The target was a GAF domain-containing protein from Desulfuromonadales.

Target sequence: MTIADFSPHFARTLVATAKKQRLETAATEIAAFFAVTPHEVAFFQVDSRGRSAVFRWPPQAGSTMNIPLKSYGSSLVSATAREERGFINNAFVTTPHLHMFEHVLAEPQQRIPVQKIMSARVSVDGVLRGIIQVCRKGRNRDEAGADFSNDDLLHLEQIAEILARFDL

Starting minibinder sequence: MIEILDYEQDGHDVTLRVRNSNGSIDEFEFDLDEDDEDAEFRVKVRVELDGDYSFVVVTVTDLDTGEKKYFFIYSN

In silico complex, binder last:
Amino acid sequence: MTIADFSPHFARTLVATAKKQRLETAATEIAAFFAVTPHEVAFFQVDSRGRSAVFRWPPQAGSTMNIPLKSYGSSLVSATAREERGFINNAFVTTPHLHMFEHVLAEPQQRIPVQKIMSARVSVDGVLRGIIQVCRKGRNRDEAGADFSNDDLLHLEQIAEILARFDL
Amino acid sequence: MIEILDYEQDGHDVTLRVRNSNGSIDEFEFDLDEDDEDAEFRVKVRVELDGDYSFVVVTVTDLDTGEKKYFFIYSN
Repeated sequence: MTIADFSPHFARTLVATAKKQRLETAATEIAAFFAVTPHEVAFFQVDSRGRSAVFRWPPQAGSTMNIPLKSYGSSLVSATAREERGFINNAFVTTPHLHMFEHVLAEPQQRIPVQKIMSARVSVDGVLRGIIQVCRKGRNRDEAGADFSNDDLLHLEQIAEILARFDL
Repeated sequence: MIEILDYEQDGHDVTLRVRNSNGSIDEFEFDLDEDDEDAEFRVKVRVELDGDYSFVVVTVTDLDTGEKKYFFIYSN
């Protein structure tokens, strides 16, 4: 499916989806577009003062997990917020990072490294509301599949523009 | 391993300073809660390990409800 076909489909799907199910539905549709699983999509919601991002998807058992954004540390989430641009890292396992994506599982299971990731801003009228990430997990680079391209990031940014218009 | 240098709190506003494994110093600012100005919290700050990396966990417990939230700061 091309981005031109996906975009109107994505928008119509979210319009038809009740607020309570929108985030899961969005993650599922995004995962299908990039040929990854829904747990290879992550969404962080930026708080109203822009100081922290709450880890909203994949779902967390029993607690709320936050990442402070007002720092010059090296988290991909804070960099995406600070630099006002999207990022690709196709060698992510060798980059220091919080392993939240690797540890976010609905059931007890083996942790699989995040080999490749892209990260994009979810903004409304220049105001950051969230950060959407798509990764490819694998025990090695080949198992994780293809590198993310600049076109993949552009598509994620276009998808994020649609997503930004919905309450999640 | 990441080291906690200083923790300052003014109401719900927190400033946390750390020394990263490479020796650099970072400062983080965040709110314990943005919605309920009257909420009271117990705050614990600790270093944890995740494989070869260390990070700081700030655990915030609402004293009325017992609900917990966590803030994560990792080493460079």

All structures and outcomes described here were predicted by computation, and none was measured in an experiment.

## Variant 1: S75W

With S75W, the binder was predicted to bind worse than the starting design. The serine, in the binder's terminal loop, had only grazed target P96, and tryptophan made no lasting contact at all. The large ring probably added bulk where the target offered nothing to rest against.

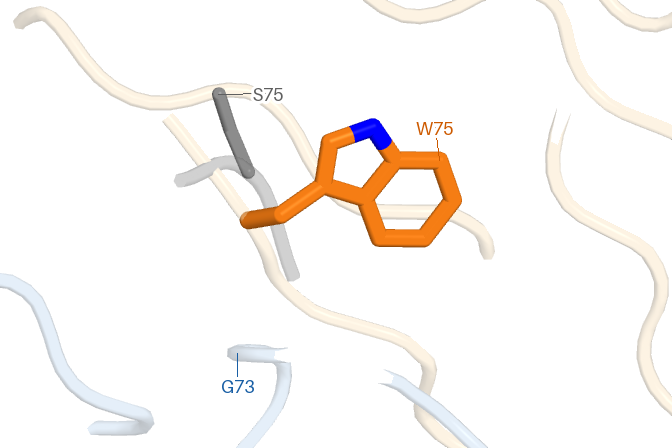
S75W near target G73, with the old side chain in gray, the new one in orange and target residues in blue. In every panel, a dashed line is a polar contact in that particular model; some don't hold up in repeat predictions, and the text doesn't count them.

## Variant 2: E27R, F72V, Y74V

The combination of E27R, F72V and Y74V ranked about level with the starting design. Binder position 27 was peripheral with either charge. In strand 6, V72 preserved the phenylalanine's packing against target M65 and L98 and its backbone pairing with N66. V74 retained only target L98, giving up the tyrosine's contacts with S74, S75, P96 and H97. Neither aromatic ring therefore seemed indispensable.

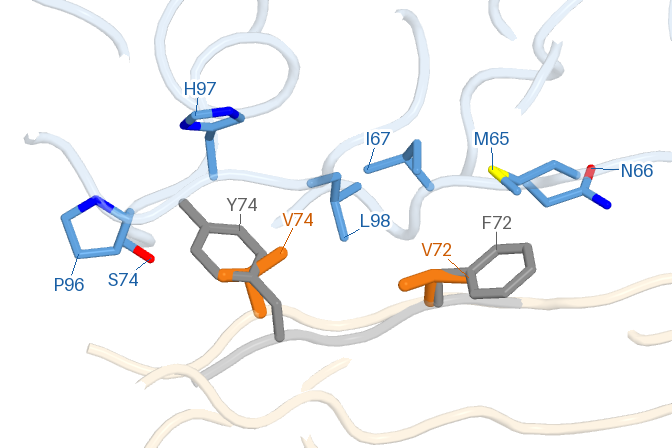
F72V and Y74V beside target M65, N66, S74 and P96 to L98.

## Variant 3: D13Y, E34K, D50Q

A variant carrying D13Y, E34K and D50Q ranked worse. It could not be placed reliably on the target, so its contacts were unknown. Binder D13 had formed a salt bridge with target R51, while E34 and D50 had hydrogen-bonded to target S48 and H99, respectively. Removing three acids may have weakened attraction to the target's arginines, although no single substitution could be blamed.

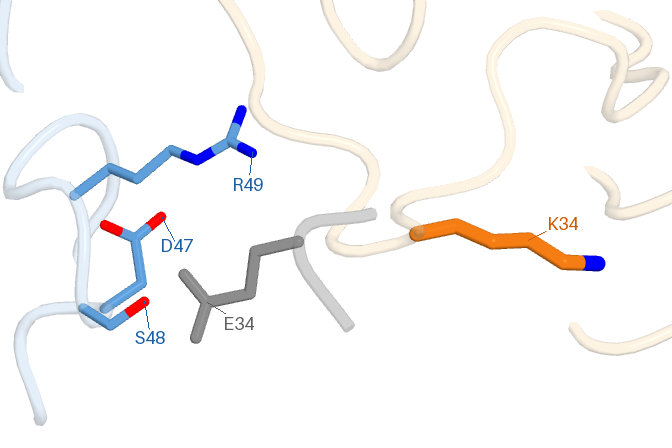
E34K near target D47, S48 and R49, with the variant laid onto the earlier design's pose.

## Variant 4: E34P

E34P was predicted to bind better and became the best design so far. The binder's loop glutamate had hydrogen-bonded to target S48, but also lay close to the like charge of target D47. Proline rested against D47 and R49, and binder D35 took over hydrogen bonding to S48. Binder D31 no longer sat near D47, though it lost its salt bridge to R51. Reduced repulsion and a stiffer loop plausibly explained the gain.

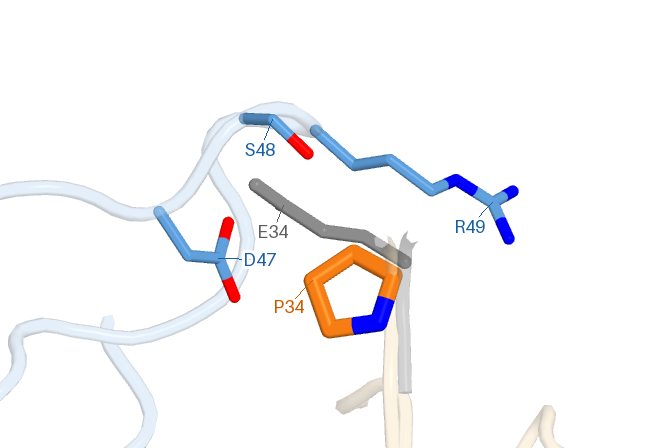
E34P beside target D47, S48 and R49.

## Variant 5: D13Q, Y53K, F72I

Adding D13Q, Y53K and F72I to the E34P design gave a far worse ranking. No dependable pose emerged. Binder D13 had paired with target R49 and R51, Y53 had lain against P96, and F72 against M65 and L98. Since valine had been tolerated at position 72, the lost acid or the lysine near a nonpolar patch seemed likelier causes, though neither was isolated.

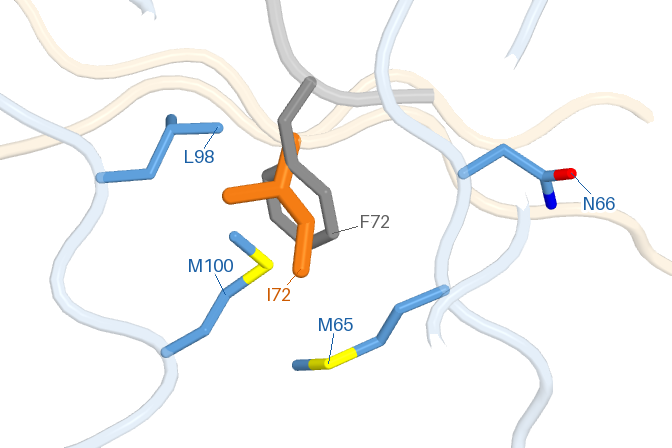
F72I with target M65, N66, L98 and M100.

## Variant 6: D35L, Y53F, F72H

Predicted binding was far worse with D35L, Y53F and F72H, and the binder's placement was uncertain. Leucine could not reproduce the side-chain hydrogen bonding available to D35 at target S48, and histidine brought polarity to the position facing target M65 and L98. Y53F removed just a hydroxyl from the ring beside target P96. Their separate effects remained unresolved.

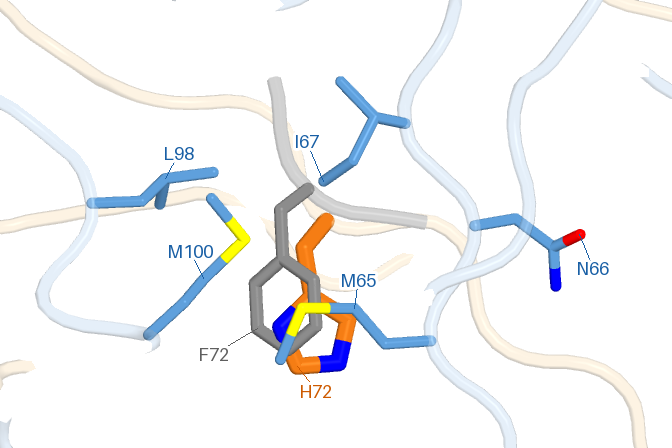
F72H with target M65, N66, I67, L98 and M100.

## Variant 7: F30Y

On its own, F30Y ranked far worse than the best design so far. The phenylalanine in binder strand 3 had packed against target P68, and with tyrosine the complex had no trustworthy pose. Because the two differ by one hydroxyl, the site appeared to have little room for a polar extension of the ring.

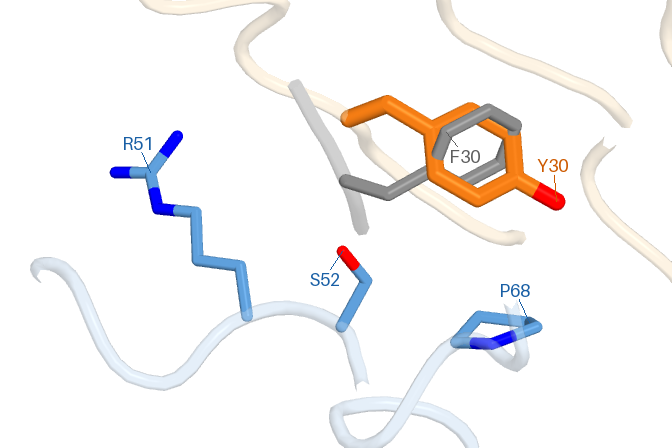
F30Y near target R51, S52 and P68.

## Variant 8: P34Y, K68N, F71N

Together, P34Y, K68N and F71N were predicted to bind far worse. No reliable arrangement of the chains was found. The variant gave up the proline beside target D47 and R49, and exchanged the ring covering target N66 and P68 for a small polar group. Either could have been costly. Binder K68 had bonded to target T64 through its backbone, which asparagine could in principle also do.

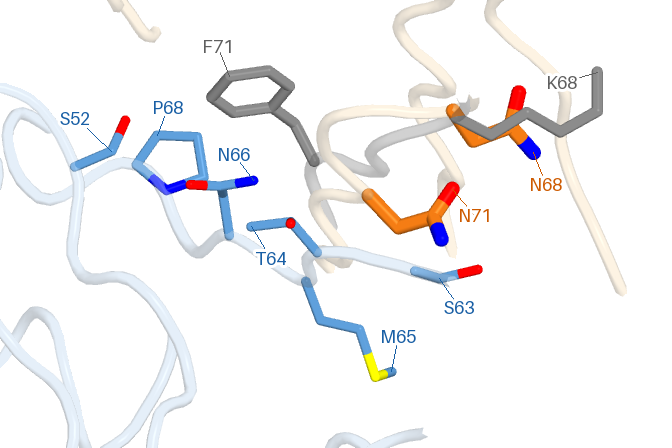
F71N and K68N near target T64, N66 and P68, with the variant laid onto the earlier design's pose.

## Variant 9: D35L, K69T, Y74F

The ranking was far worse for D35L, K69T and Y74F, which yielded no credible pose. Binder K69 had lain against target T64, and Y74 against P96, H97 and L98. Valine had already been tolerated at position 74, making the hydroxyl's loss an unconvincing explanation. D35L, shared with variant 6, cast suspicion on the lost bond to target S48 without establishing it as the cause.

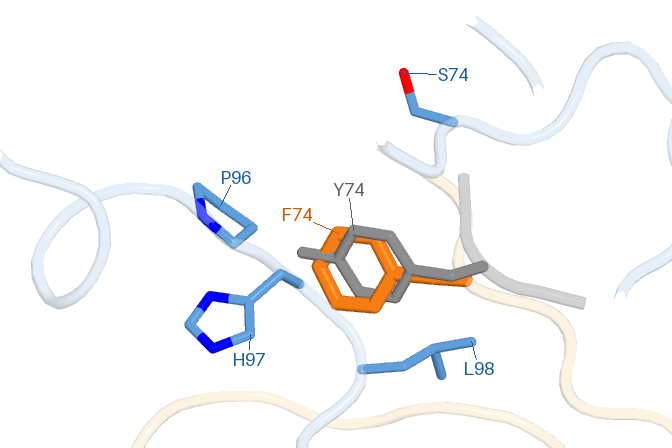
Y74F beside target S74, P96, H97 and L98.

## Variant 10: Y53L, F55Y, Y70L

Y53L, F55Y and Y70L ranked better, and all three were carried forward with E34P. In binder strand 5, L53 contacted target H97 and L98 instead of P96, while Y55 stayed against L98. L70 kept the tyrosine's contact with target S63 and its backbone bonds to T64 and N66. Elsewhere, binder D31 regained target R51 and D50 bonded to the H99 backbone, while Y74 left P96. Leucine may have fitted more snugly around target L98, but the credit belonged to the set.

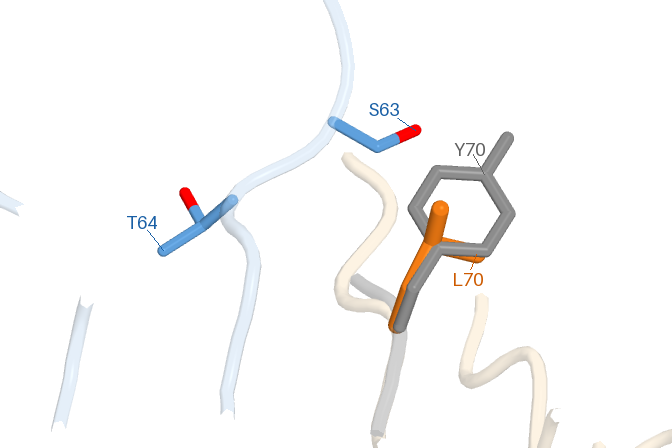
Y70L beside target S63 and T64.

## Variant 11: E8K, Y74Q, S75G

With E8K, Y74Q and S75G, the design was predicted to bind better, making it the best design so far. Binder position 8 had no stable target contact before or after. Q74 kept the tyrosine's packing on target S75 and L98, and made hydrogen bonds to target S74 and the backbones of P96 and L98. Binder G75 bonded through its backbone to target S74, which the serine had only brushed. The bonds gained by binder D31 and D50 in variant 10 disappeared. Glutamine's amide and glycine's flexibility probably suited this polar surface, although they were not tested separately.

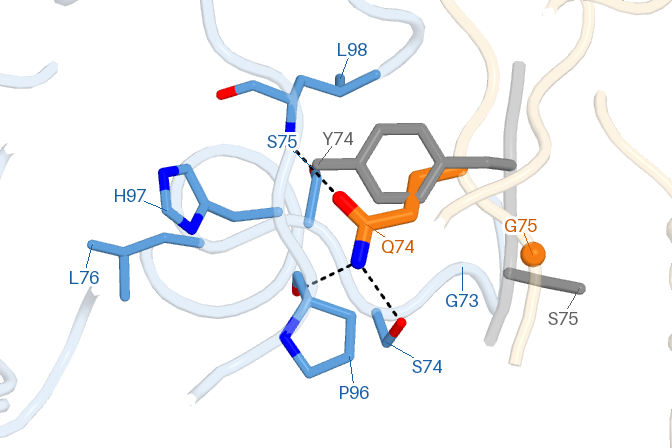
Y74Q and S75G among target S74, S75, P96, H97 and L98.

## Variant 12: F28W, F30L, L70I

Introducing F28W, F30L and L70I led to a worse ranking. Binder W28 lay against target Y72 instead of S71 and G73, whereas L30 and I70 kept their predecessors' contacts. Binder E29 gained a backbone bond to target Y72 and D33 a salt bridge to R49, but D13 and D31 lost their arginine partners and P34 left D47. The altered side chains in strand 3 may have shifted the binder's seating.

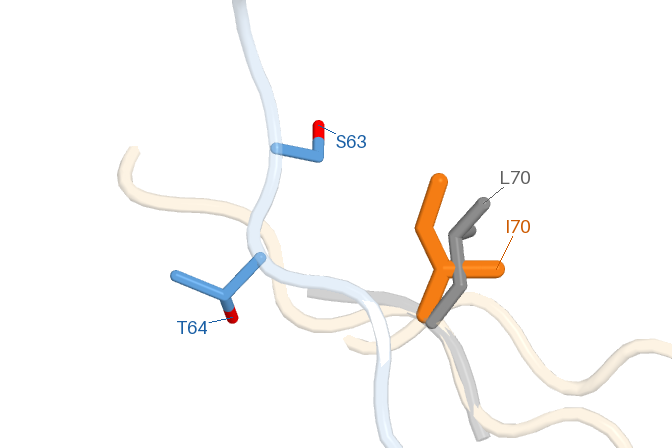
L70I beside target S63 and T64.

## Variant 13: I2R

The single substitution I2R was predicted to bind far worse. Neither residue made a persistent target contact. Binder F28 lost target G73 and P34 lost D47 and R49, while D13 gained a salt bridge to R49. Local contacts did not explain the result; an effect on the binder's own fold was possible.

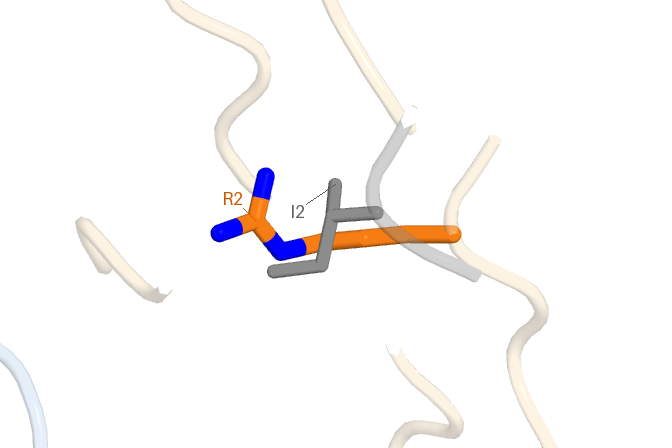
I2R, with no target residue close enough to be drawn.

## Variant 14: F30Y, F72Y, N76Q

F30Y, F72Y and N76Q ranked far worse than the best design so far. Binder Y30 left target P68 for R51 and S52, hydrogen-bonding to the latter. Binder Y72 kept the phenylalanine's contacts, and position 76 remained marginal. Binder D33 gained a salt bridge to target R49, but D13 lost R51, F28 lost G73 and P34 lost D47. As variant 7 suggested, the hydroxyl at position 30 probably disrupted the fit.

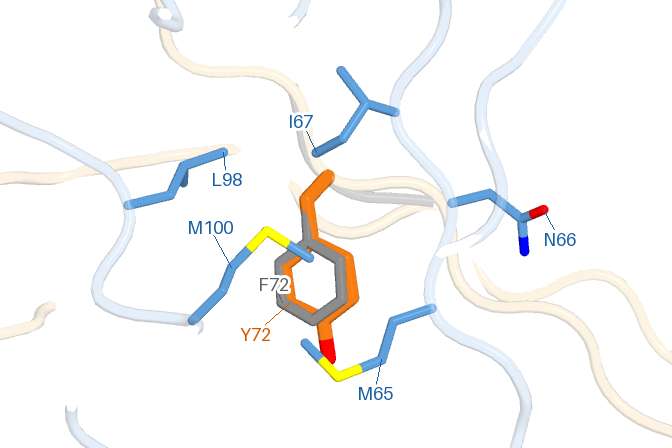
F72Y with target M65, N66, I67, L98 and M100.

## Variant 15: E27R, F30Y, F72Y

Far worse binding was also predicted for E27R, F30Y and F72Y. Binder R27 stayed peripheral, Y72 held its contacts, and Y30 again turned to target R51 and S52. The same losses followed at binder D13, F28 and P34. New contacts, including binder F28 on target P68 and V18 on target Y72, did not compensate. F30Y was the likeliest cause, though F72Y could have contributed.

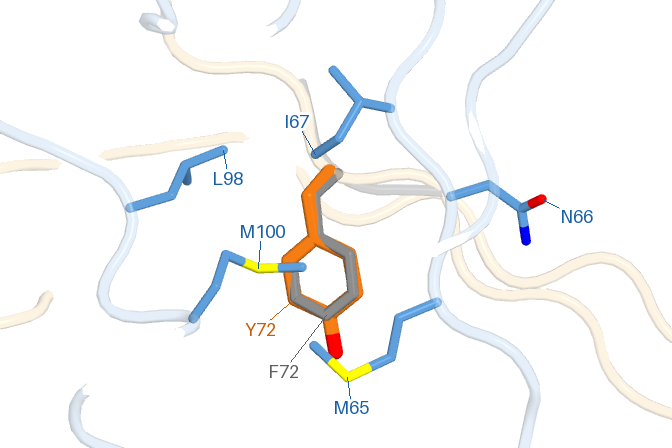
F72Y near target M65, N66 and L98.

## Variant 16: D13K, Y55F, F71A

The variant with D13K, Y55F and F71A ranked far worse and had no reliable pose. D13K reversed the charge facing target R51, and F71A removed the ring covering target N66 and P68. Both seemed likelier causes than Y55F, which restored the starting residue beside target L98.

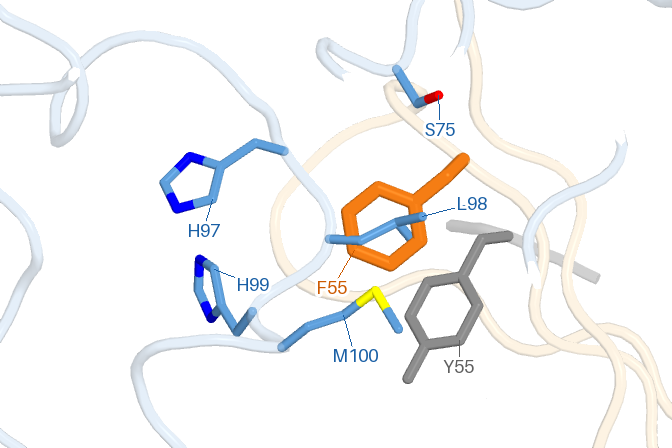
Y55F near target H97, L98 and H99, with the variant laid onto the earlier design's pose.

## The resulting design and the target's preferences

Variant 11 was the best overall, combining E8K, E34P, Y53L, F55Y, Y70L, Y74Q and S75G. It ranked far better than the starting design, and its interface was predicted with confidence.

Final sequence: MIEILDYKQDGHDVTLRVRNSNGSIDEFEFDLDPDDEDAEFRVKVRVELDGDLSYVVVTVTDLDTGEKKLFFIQGN

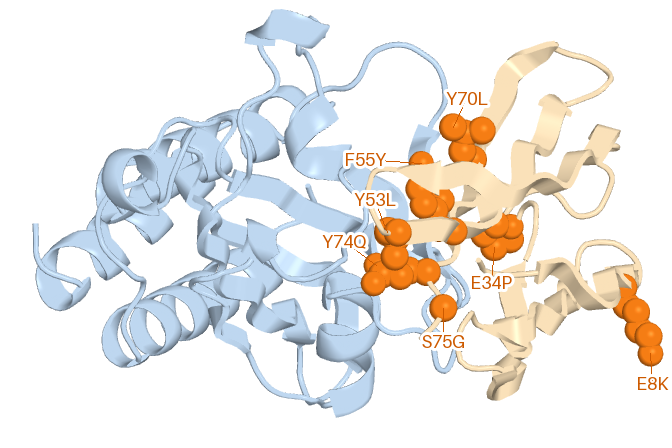
The final complex, with the target in pale blue, the binder in pale orange and side chains that differ from the start as orange spheres.

The predictions favored a binder that paired its strand 6 backbone, at positions 68, 70 and 72, with target T64 and N66. Nonpolar side chains flanked this pairing: binder F30, F71 and I73 covered target P68, and F28 lay against S71 and G73. Binder L53, Y55 and F72 gathered around target L98, with valine also tolerated at position 72.

At the polar margins, the favored design placed binder acids D13, D31 and E37 opposite target R49 and R51, E29 opposite K70, D35 at S48 and D50 at H99. Proline suited binder position 34, beside target D47. Glutamine at 74 with glycine at 75 supplied hydrogen bonds to target S74 and the P96 and L98 backbones.

The clearest substitutions to avoid, each tested alone, were F30Y, I2R and S75W. Replacing binder D13, D35 or F71 also accompanied worse predicted binding every time, although only in combination with other substitutions.